Q: What is the target, and what does the starting design look like?

A: The target is an mRNA interferase from Paenibacillus sophorae, possibly just one domain of it, and the binder is a helical miniprotein of 73 residues. All structures and effects described here are computed, and none has been checked by experiment.

Target sequence: MAAILEKSEAVANKIVKKYEIWLVEMPPRMGSEQGGVRPAIIVQNAKGNIHSPTVLVAPITTSKTKANIPTHVFLSADEVGVAADSTVLAEQTLRVDRGRMRYKLVNDIPDYKKREVMRAIVIAYGVDEAI

Starting binder: HLSLAELEDRYEHTKYFSLWAEIAFEEQVEDAKQEGASEAELARMLREHEEEMAKFEAKMAELERQMAEAAAQ

Structure prediction before any mutation:
Amino acid sequence: MAAILEKSEAVANKIVKKYEIWLVEMPPRMGSEQGGVRPAIIVQNAKGNIHSPTVLVAPITTSKTKANIPTHVFLSADEVGVAADSTVLAEQTLRVDRGRMRYKLVNDIPDYKKREVMRAIVIAYGVDEAI
Amino acid sequence: HLSLAELEDRYEHTKYFSLWAEIAFEEQVEDAKQEGASEAELARMLREHEEEMAKFEAKMAELERQMAEAAAQ
Repeated sequence: MAAILEKSEAVANKIVKKYEIWLVEMPPRMGSEQGGVRPAIIVQNAKGNIHSPTVLVAPITTSKTKANIPTHVFLSADEVGVAADSTVLAEQTLRVDRGRMRYKLVNDIPDYKKREVMRAIVIAYGVDEAI
Repeated sequence: HLSLAELEDRYEHTKYFSLWAEIAFEEQVEDAKQEGASEAELARMLREHEEEMAKFEAKMAELERQMAEAAAQ
């Protein structure tokens, strides 16, 4: 009882910020996909990060990806401080419960990479498409 | 000159960063298998990964020693 309540309370008070990279406990997907702990970058706005019970995250992978995908953003391990050269998959942005945010590994990324992430999100959501 | 709290933060960060490195290795192995990597190539990847993990383990062991020293003060 007490341990469960303490975990819930600590998680409810945790503050995340846009462009932080966290290890996130991913929800199960379509039965066949493993949940598991995976790195992801926060793409949610500031109000949501403070108040929402959920967080919008884009997963990060070191798997090889197709070249020239406009919703993918390369992150250099040396420049960004990630564990290995990796790719943000903006088109796979998902909503996770705030309680799934396990540990913050990277506080911030370079400004030009923030702009690339924003462009990838804009493209993934079709913001630039005619209504 | 790190405080106990700062040492604990570094230890926890190293632990979770090594978990991230493990996740990355698993992805790299799966990619290599899908590309037809030989058993010899997979074995080399594993040895290199084990060497990297040993560096994380050594760093964590040194931080544990420093935390024990700081706590005794």

Q: How does the binder sit?

A: Its first helix lies across strands and loops of the target. Binder residues Glu12, His13, Tyr16, Phe17, Leu19 and Trp20 cover a largely hydrophobic patch that includes the target's Leu23, Pro39, Val82, Ala83, Tyr103 and Leu105. Farther along, the binder's Ala24, Glu27, Asp31 and Glu35 meet the target's Arg38 and Thr61 through Lys64. This design is the first baseline, the best so far, on which each mutant is built.

Q: The binder's Glu12 touches target Tyr103, and its Tyr16 touches target Leu23 and Tyr103. What happens with tryptophan in place of Glu12 and phenylalanine in place of Tyr16?

A: The pair is predicted to be neutral, so the baseline stands. Trp12 turns to the target's Ala3, Ile4 and Lys7, while Phe16 keeps the old partners and adds target Ile4, Lys7 and Ser8. More contact does not necessarily make a better design.

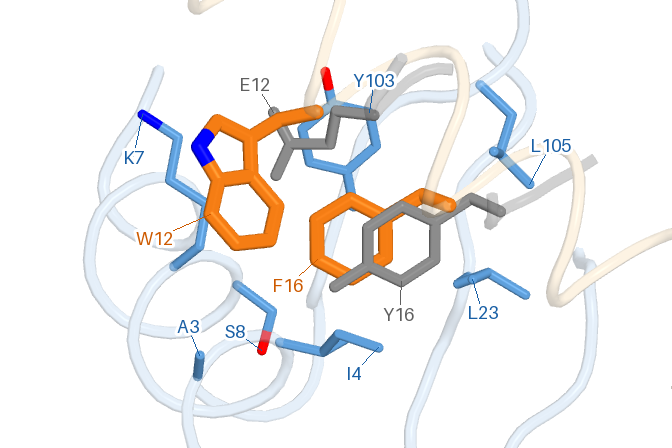
Phenylalanine in place of Tyr16 and tryptophan in place of Glu12, with old side chains gray, new ones orange, and target residues such as Ile4, Leu23 and Tyr103 blue. In every panel, a dashed line is a polar contact in that particular model; only those that persist from model to model count as bonds in the text.

Q: Binder Glu27 forms a salt bridge with target Arg38 and hydrogen bonds with target Thr61 and Thr62. What about aspartate in place of both Glu27 and Glu12, the neighbor of target Tyr103?

A: This is predicted to weaken binding, and the mutant is dropped. It has no reliable placement on the target. Both charges survive, so the shorter reach may matter, though neither replacement can be singled out.

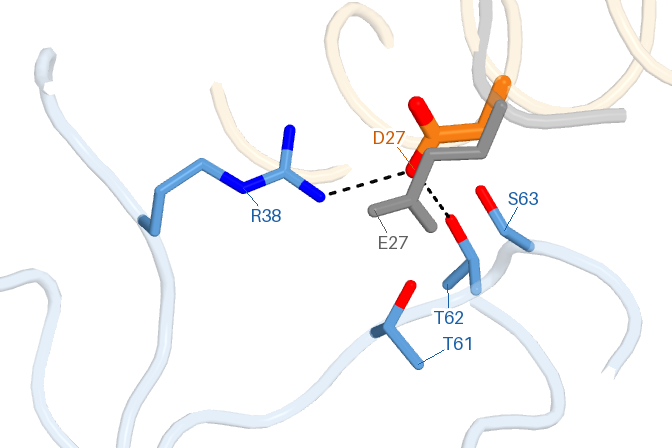
Aspartate in place of Glu27, near target Arg38, Thr61 and Thr62.

Q: Binder Phe17 lies against target Gly81, Val82, Ala83 and Leu105, and binder Ala24 touches target Thr62, with a backbone hydrogen bond. How does glutamine in place of Phe17 fare, with phenylalanine in place of Ala24?

A: The combination is predicted to be deleterious and is set aside. How it would dock is uncertain. Possibly glutamine suits the nonpolar patch poorly, or the new ring crowds a close approach to the target.

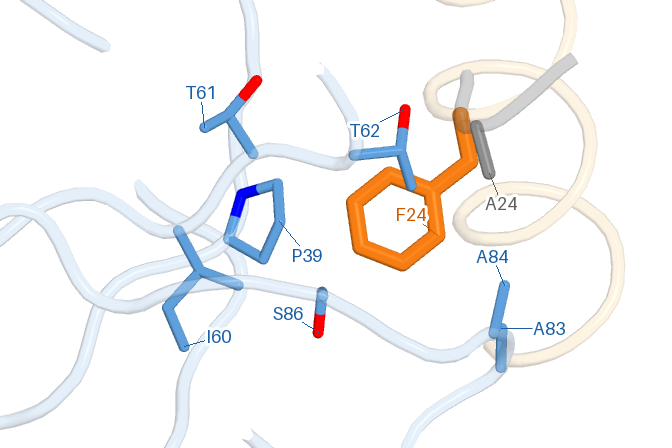
Phenylalanine in place of Ala24, near target Pro39, Thr62 and Ala83.

Q: What about asparagine in place of Glu12, beside target Tyr103, and valine in place of Ala21, which grazes target Ala83?

A: Together they are predicted to strengthen binding greatly, and this becomes the baseline. Asn12 stays against Tyr103 and hydrogen bonds to target Ser8, while Val21 still only grazes Ala83. Binder Trp20 gains target Val106, and binder Phe17 loses target Gly81. Removing a charge or adding nonpolar bulk may help the helix settle, but the credit cannot be divided.

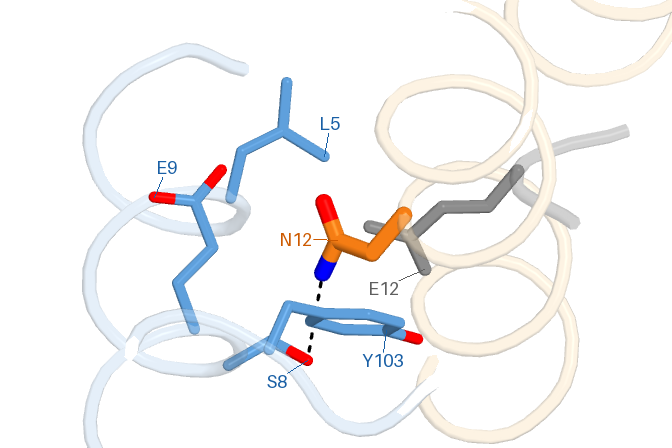
Asparagine in place of Glu12, near target Ser8, Glu9 and Tyr103.

Q: Binder Glu8 now touches target Ile4, while binder Asp31 touches target Ser63 and hydrogen bonds to the backbone of target Lys64. What follows from serine in place of Glu8 and glutamine in place of Asp31?

A: Binding is predicted to weaken, so neither is kept. Ser8 has no lasting partner and Gln31 only skims the loop, although binder Ile23 gains target Val37. Aspartate's short, charged side chain may be better suited to accepting that backbone hydrogen bond.

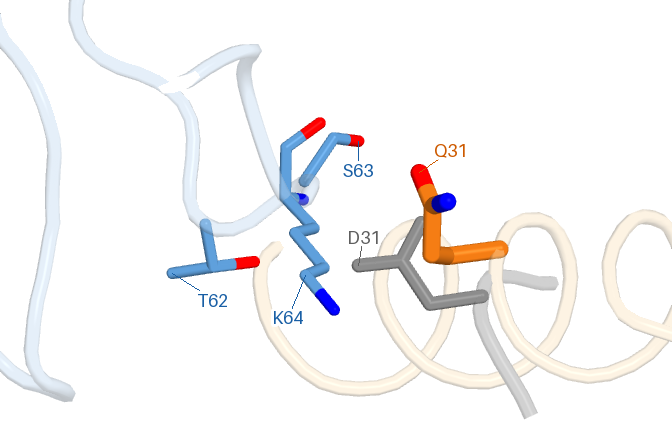
Glutamine in place of Asp31, near target Ser63 and Lys64.

Q: Binder His13 touches and hydrogen bonds with target Tyr103 and Leu105, and binder Leu19 rests on target Leu23. What of methionine in place of His13 and valine in place of Leu19?

A: They are predicted to be strongly deleterious and are discarded. No dependable arrangement of the complex emerges. Methionine lacks histidine's polar ring, and valine is shorter than leucine and less suited to a helix, so either could contribute.

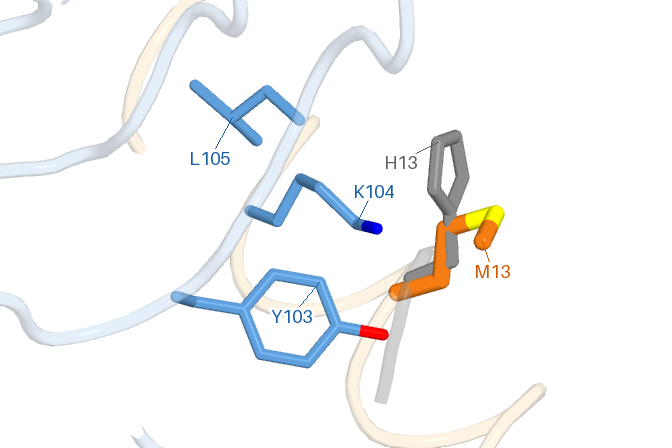
Methionine in place of His13, near target Tyr103, Lys104 and Leu105.

Q: Binder Tyr16 touches target Leu23 and Tyr103, and in this baseline hydrogen bonds to target Glu9. What if there is histidine in place of Tyr16, and glutamine in place of Glu27, the partner of target Arg38?

A: That is predicted to weaken binding sharply, and the baseline holds. The binder's position is too uncertain to read contacts from. Glutamine cannot form the salt bridge, and histidine offers less hydrophobic surface, both plausible costs.

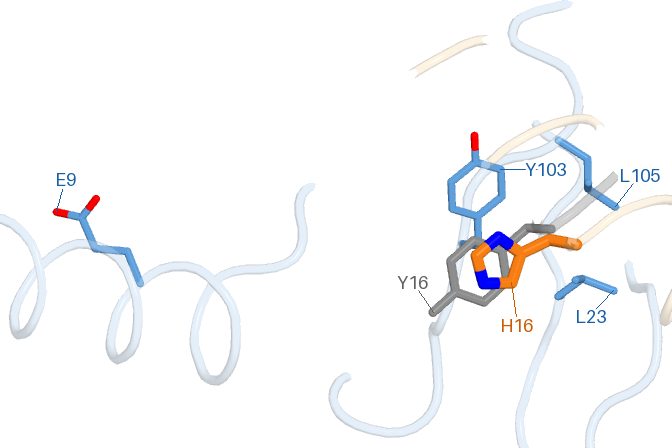
Histidine in place of Tyr16, near target Glu9, Leu23 and Tyr103.

Q: Binder Phe17 covers target Val82, Ala83 and Leu105, and binder Glu27 links target Arg38, Thr61 and Thr62. How about asparagine in place of Phe17 and aspartate in place of Glu27?

A: This mutant is predicted to be highly deleterious and goes no further. Asn17 merely brushes Leu105. Asp27 keeps the salt bridge but trades Thr61 for target Ser63. Among other shifts, binder His13 and Ala24 each lose a hydrogen bond. Keeping the charge is apparently not enough when the side chain shortens and the ring at 17 goes too.

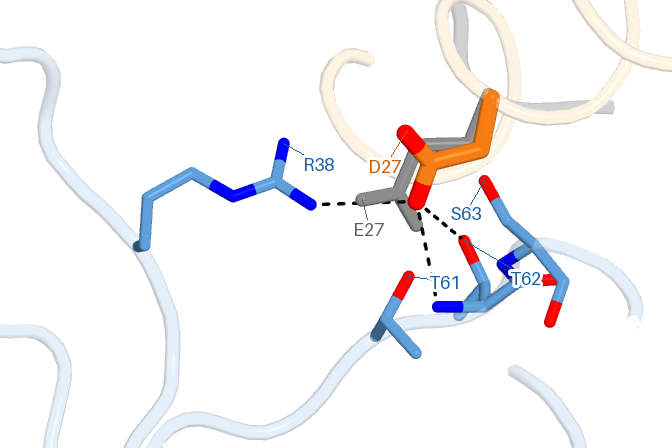
Aspartate in place of Glu27, near target Arg38, Thr62 and Ser63.

Q: Leu42 and Glu48, in the binder's second helix, make no regular contact with the target. What does lysine in place of each do?

A: The pair is predicted to strengthen binding and joins Asn12 and Val21 in the new baseline. Neither lysine engages the target, so the contacts do not explain the gain. An effect on the binder's overall charge or fold is only a guess.

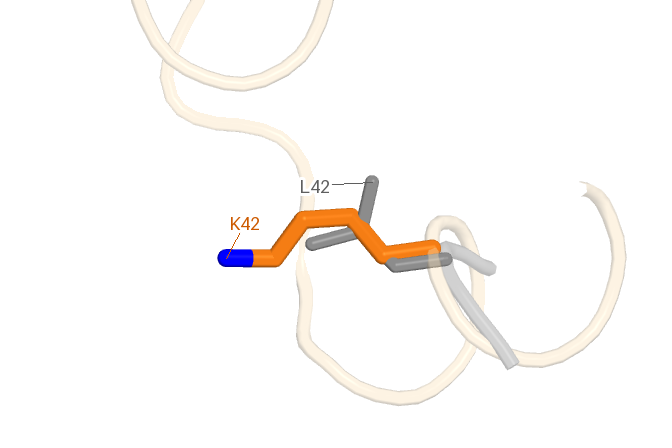
Lysine in place of Leu42, with no target residue close enough to draw.

Q: Binder Thr14 and Val29 also lack regular target partners. What about valine in place of Thr14 and methionine in place of Val29?

A: These are predicted to leave binding about the same, and are not adopted. Both stay clear of the target, which probably explains the tolerance.

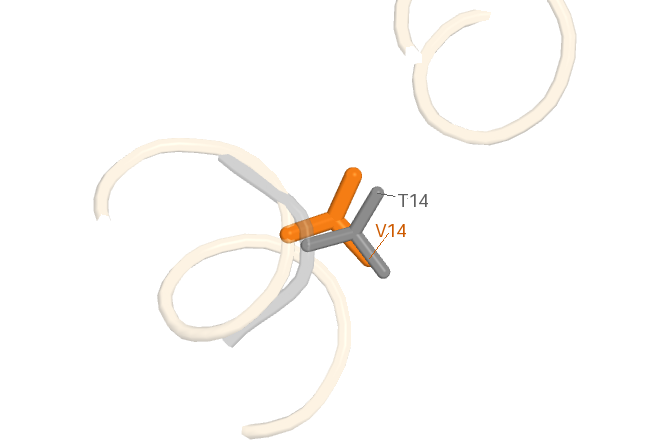
Valine in place of Thr14, with no target residue close enough to draw.

Q: Binder His13 here touches target Leu105 and makes a backbone hydrogen bond to target Tyr103, while binder Phe25 has no partner. What comes of phenylalanine in place of His13 and tyrosine in place of Phe25?

A: The mutant is predicted to weaken binding and is left behind. Phe13 keeps the same contacts and Tyr25 gains none, so the cause is unclear. As with methionine earlier, histidine's polarity may be missed.

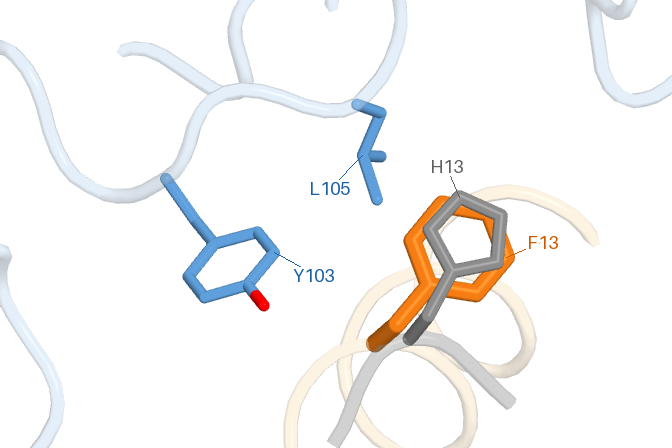
Phenylalanine in place of His13, near target Tyr103 and Leu105.

Q: And asparagine in place of Lys15, which has no steady partner, with threonine in place of Glu27, which holds target Arg38, Thr61 and Thr62?

A: The effect is predicted to be severely deleterious, leaving the baseline unchanged. No trustworthy binding mode appears. Threonine has neither glutamate's charge nor its reach, making it the likelier cause.

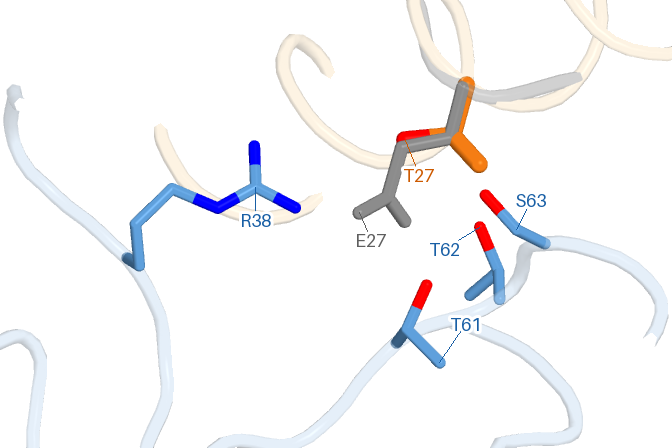
Threonine in place of Glu27, laid onto the earlier design's pose near target Arg38, Thr61 and Thr62.

Q: Binder Phe17 meets target Val82, Ala83 and Leu105, and binder Val21 grazes Ala83. What about threonine in place of both?

A: Binding is predicted to weaken substantially, so both are rejected. Thr17 only skims Leu105, and Thr21 remains at the fringe of Ala83. Binder Trp20 loses target Leu23 and Val106, and binder Ile23 loses target Pro39. The ring at 17 may help seat its neighbors.

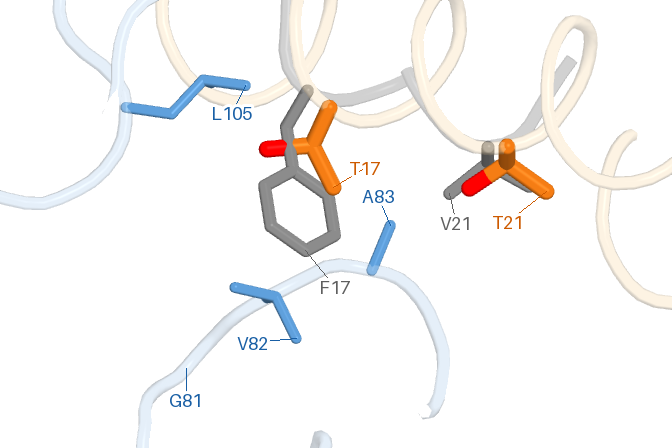
Threonine in place of Phe17 and Val21, near target Val82, Ala83 and Leu105.

Q: Binder Ile23 rests against target Pro39, and binder Glu35 forms a salt bridge with target Lys64. What happens with valine in place of Ile23 and serine in place of Glu35?

A: The two are predicted to be very deleterious and are not retained. Val23 makes only glancing contact with target Val37 and Pro39, and Ser35 loses the lysine. Both side chains seem too short, and serine also lacks the charge.

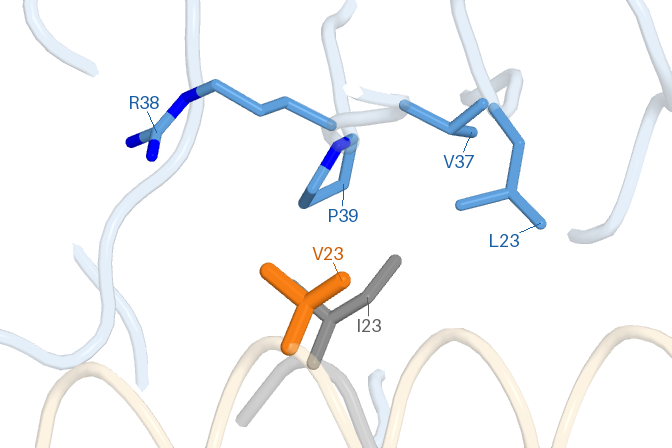
Valine in place of Ile23, near target Val37 and Pro39.

Q: Binder Trp20 spans target Ile21, Leu23, Pro39, Val82, Ala83, Leu105 and Val106, and binder Tyr16 meets Leu23 and Tyr103. What about phenylalanine in place of Trp20 and histidine in place of Tyr16?

A: This is predicted to weaken binding markedly, and the baseline stays. The complex cannot be modelled with confidence. Smaller rings may leave the patch underfilled, but His16 also appeared in an earlier deleterious pair, so Phe20 cannot be blamed alone.

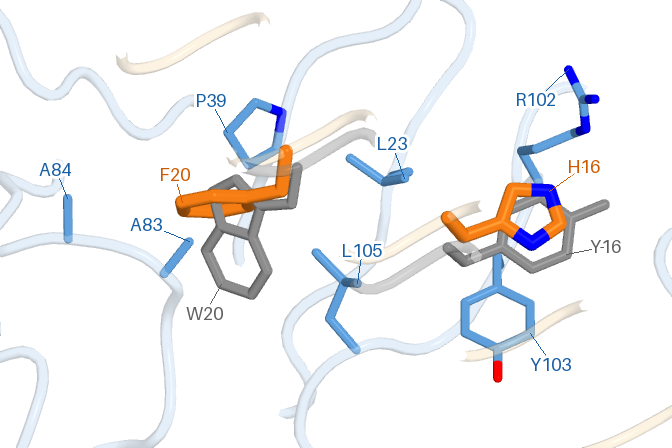
Phenylalanine in place of Trp20 and histidine in place of Tyr16, near target Leu23, Pro39, Tyr103 and Leu105.

Q: What about tyrosine in place of Trp20, on that same broad patch, with methionine in place of Leu19, next to target Leu23?

A: The pair is predicted to be deleterious and is passed over. Tyr20 hydrogen bonds to the backbone of target Ala83 but loses target Ile21, Leu23 and Val106. Met19 hardly reaches Leu23, and binder His13 and Phe17 lose packing too. The new bond seemingly cannot make up for the lost hydrophobic cover.

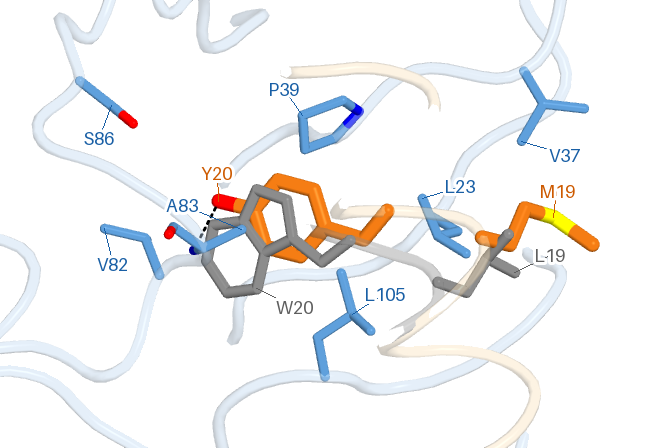
Tyrosine in place of Trp20 and methionine in place of Leu19, near target Leu23, Pro39 and Ala83.

Q: How does tyrosine in place of Phe17, over target Val82, Ala83 and Leu105, fare with methionine in place of Glu35, the partner of target Lys64?

A: It is predicted to weaken binding by a wide margin and is dropped. Tyr17 keeps only Ala83, and Met35 has no stable contact. The added hydroxyl may fit the nonpolar site poorly, while methionine cannot pair with the lysine's charge.

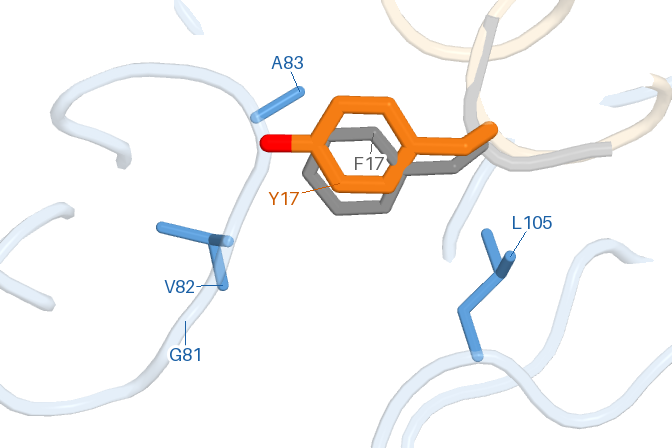
Tyrosine in place of Phe17, near target Val82, Ala83 and Leu105.

Q: And methionine in place of Phe17, at that same site, with threonine in place of Ile23, against target Pro39?

A: These are predicted to be strongly deleterious, so the baseline remains. The binder shifts, with Met17 only brushing target Leu23, Ala83 and Leu105. Thr23 leaves Pro39 to touch target Arg38 and hydrogen bond to the backbone of target Val37. Binder His13, Leu19 and Trp20 all lose some packing, suggesting that shape matters here as well as hydrophobicity.

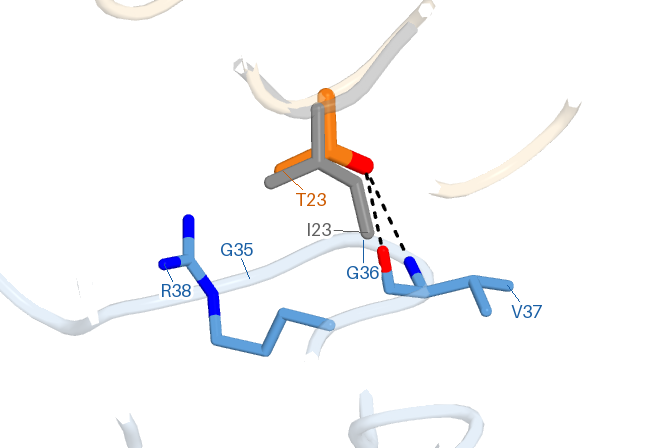
Threonine in place of Ile23, with the old binder laid onto the new pose, near target Val37 and Arg38.

Q: What of histidine in place of Lys15, which has no regular partner, and isoleucine in place of Leu19, on target Leu23?

A: The mutant is predicted to be neutral and is not carried forward. His15 stays off the target, and Ile19 keeps Leu23, though binder Trp20 loses it. A branched nonpolar side chain of leucine's size appears sufficient at 19.

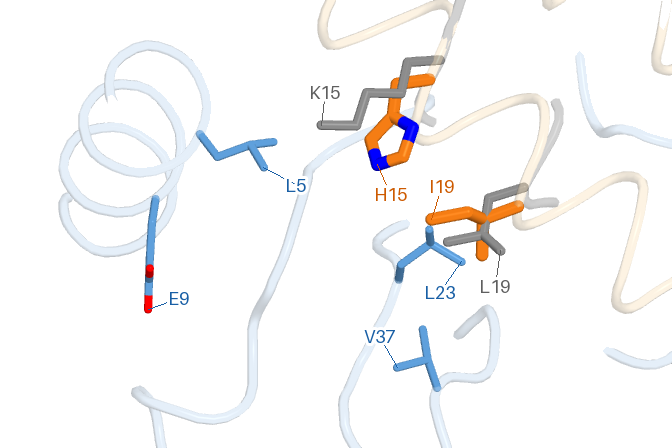
Isoleucine in place of Leu19 and histidine in place of Lys15, near target Leu23 and Val37.

Q: Which design comes out best overall?

A: The one with asparagine in place of Glu12, valine in place of Ala21, and lysine in place of Leu42 and Glu48. It is predicted to bind far more strongly than the starting design, and its interface is modelled with confidence.

Final binder: HLSLAELEDRYNHTKYFSLWVEIAFEEQVEDAKQEGASEAEKARMLRKHEEEMAKFEAKMAELERQMAEAAAQ

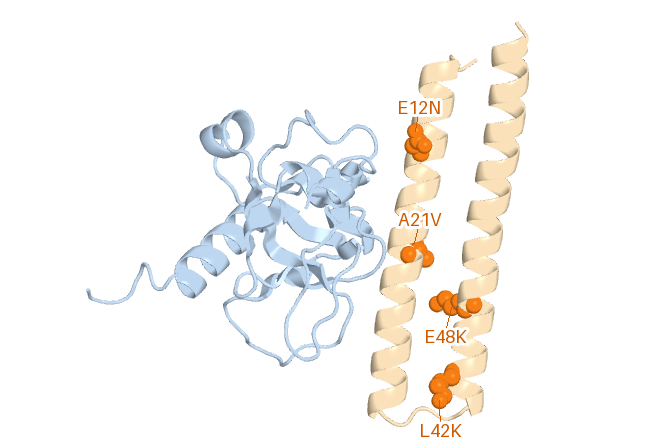
The final complex, with the target pale blue, the binder pale orange, and side chains that differ from the start as orange spheres.

Q: What does this target want from a binder?

A: The predictions favor a helix with a hydrophobic stretch followed by an acidic one, although paired replacements leave individual roles inferred. On the binder, they favor tryptophan at 20 to span the patch from target Pro39 to Leu105, and phenylalanine at 17 against target Val82, Ala83 and Leu105. Around these go histidine at 13, tyrosine or phenylalanine at 16, leucine or isoleucine at 19, isoleucine at 23, and probably a small residue at 24.

For the polar end, they favor glutamate at 27 for target Arg38, Thr61 and Thr62, and aspartate at 31 and glutamate at 35 for target Lys64. Asn12 with Val21, and Lys42 with Lys48, are favored as pairs. The things to avoid are smaller or more polar side chains in the hydrophobic stretch, and shortening or neutralizing the acids at 27 and 35 or neutralizing the one at 31.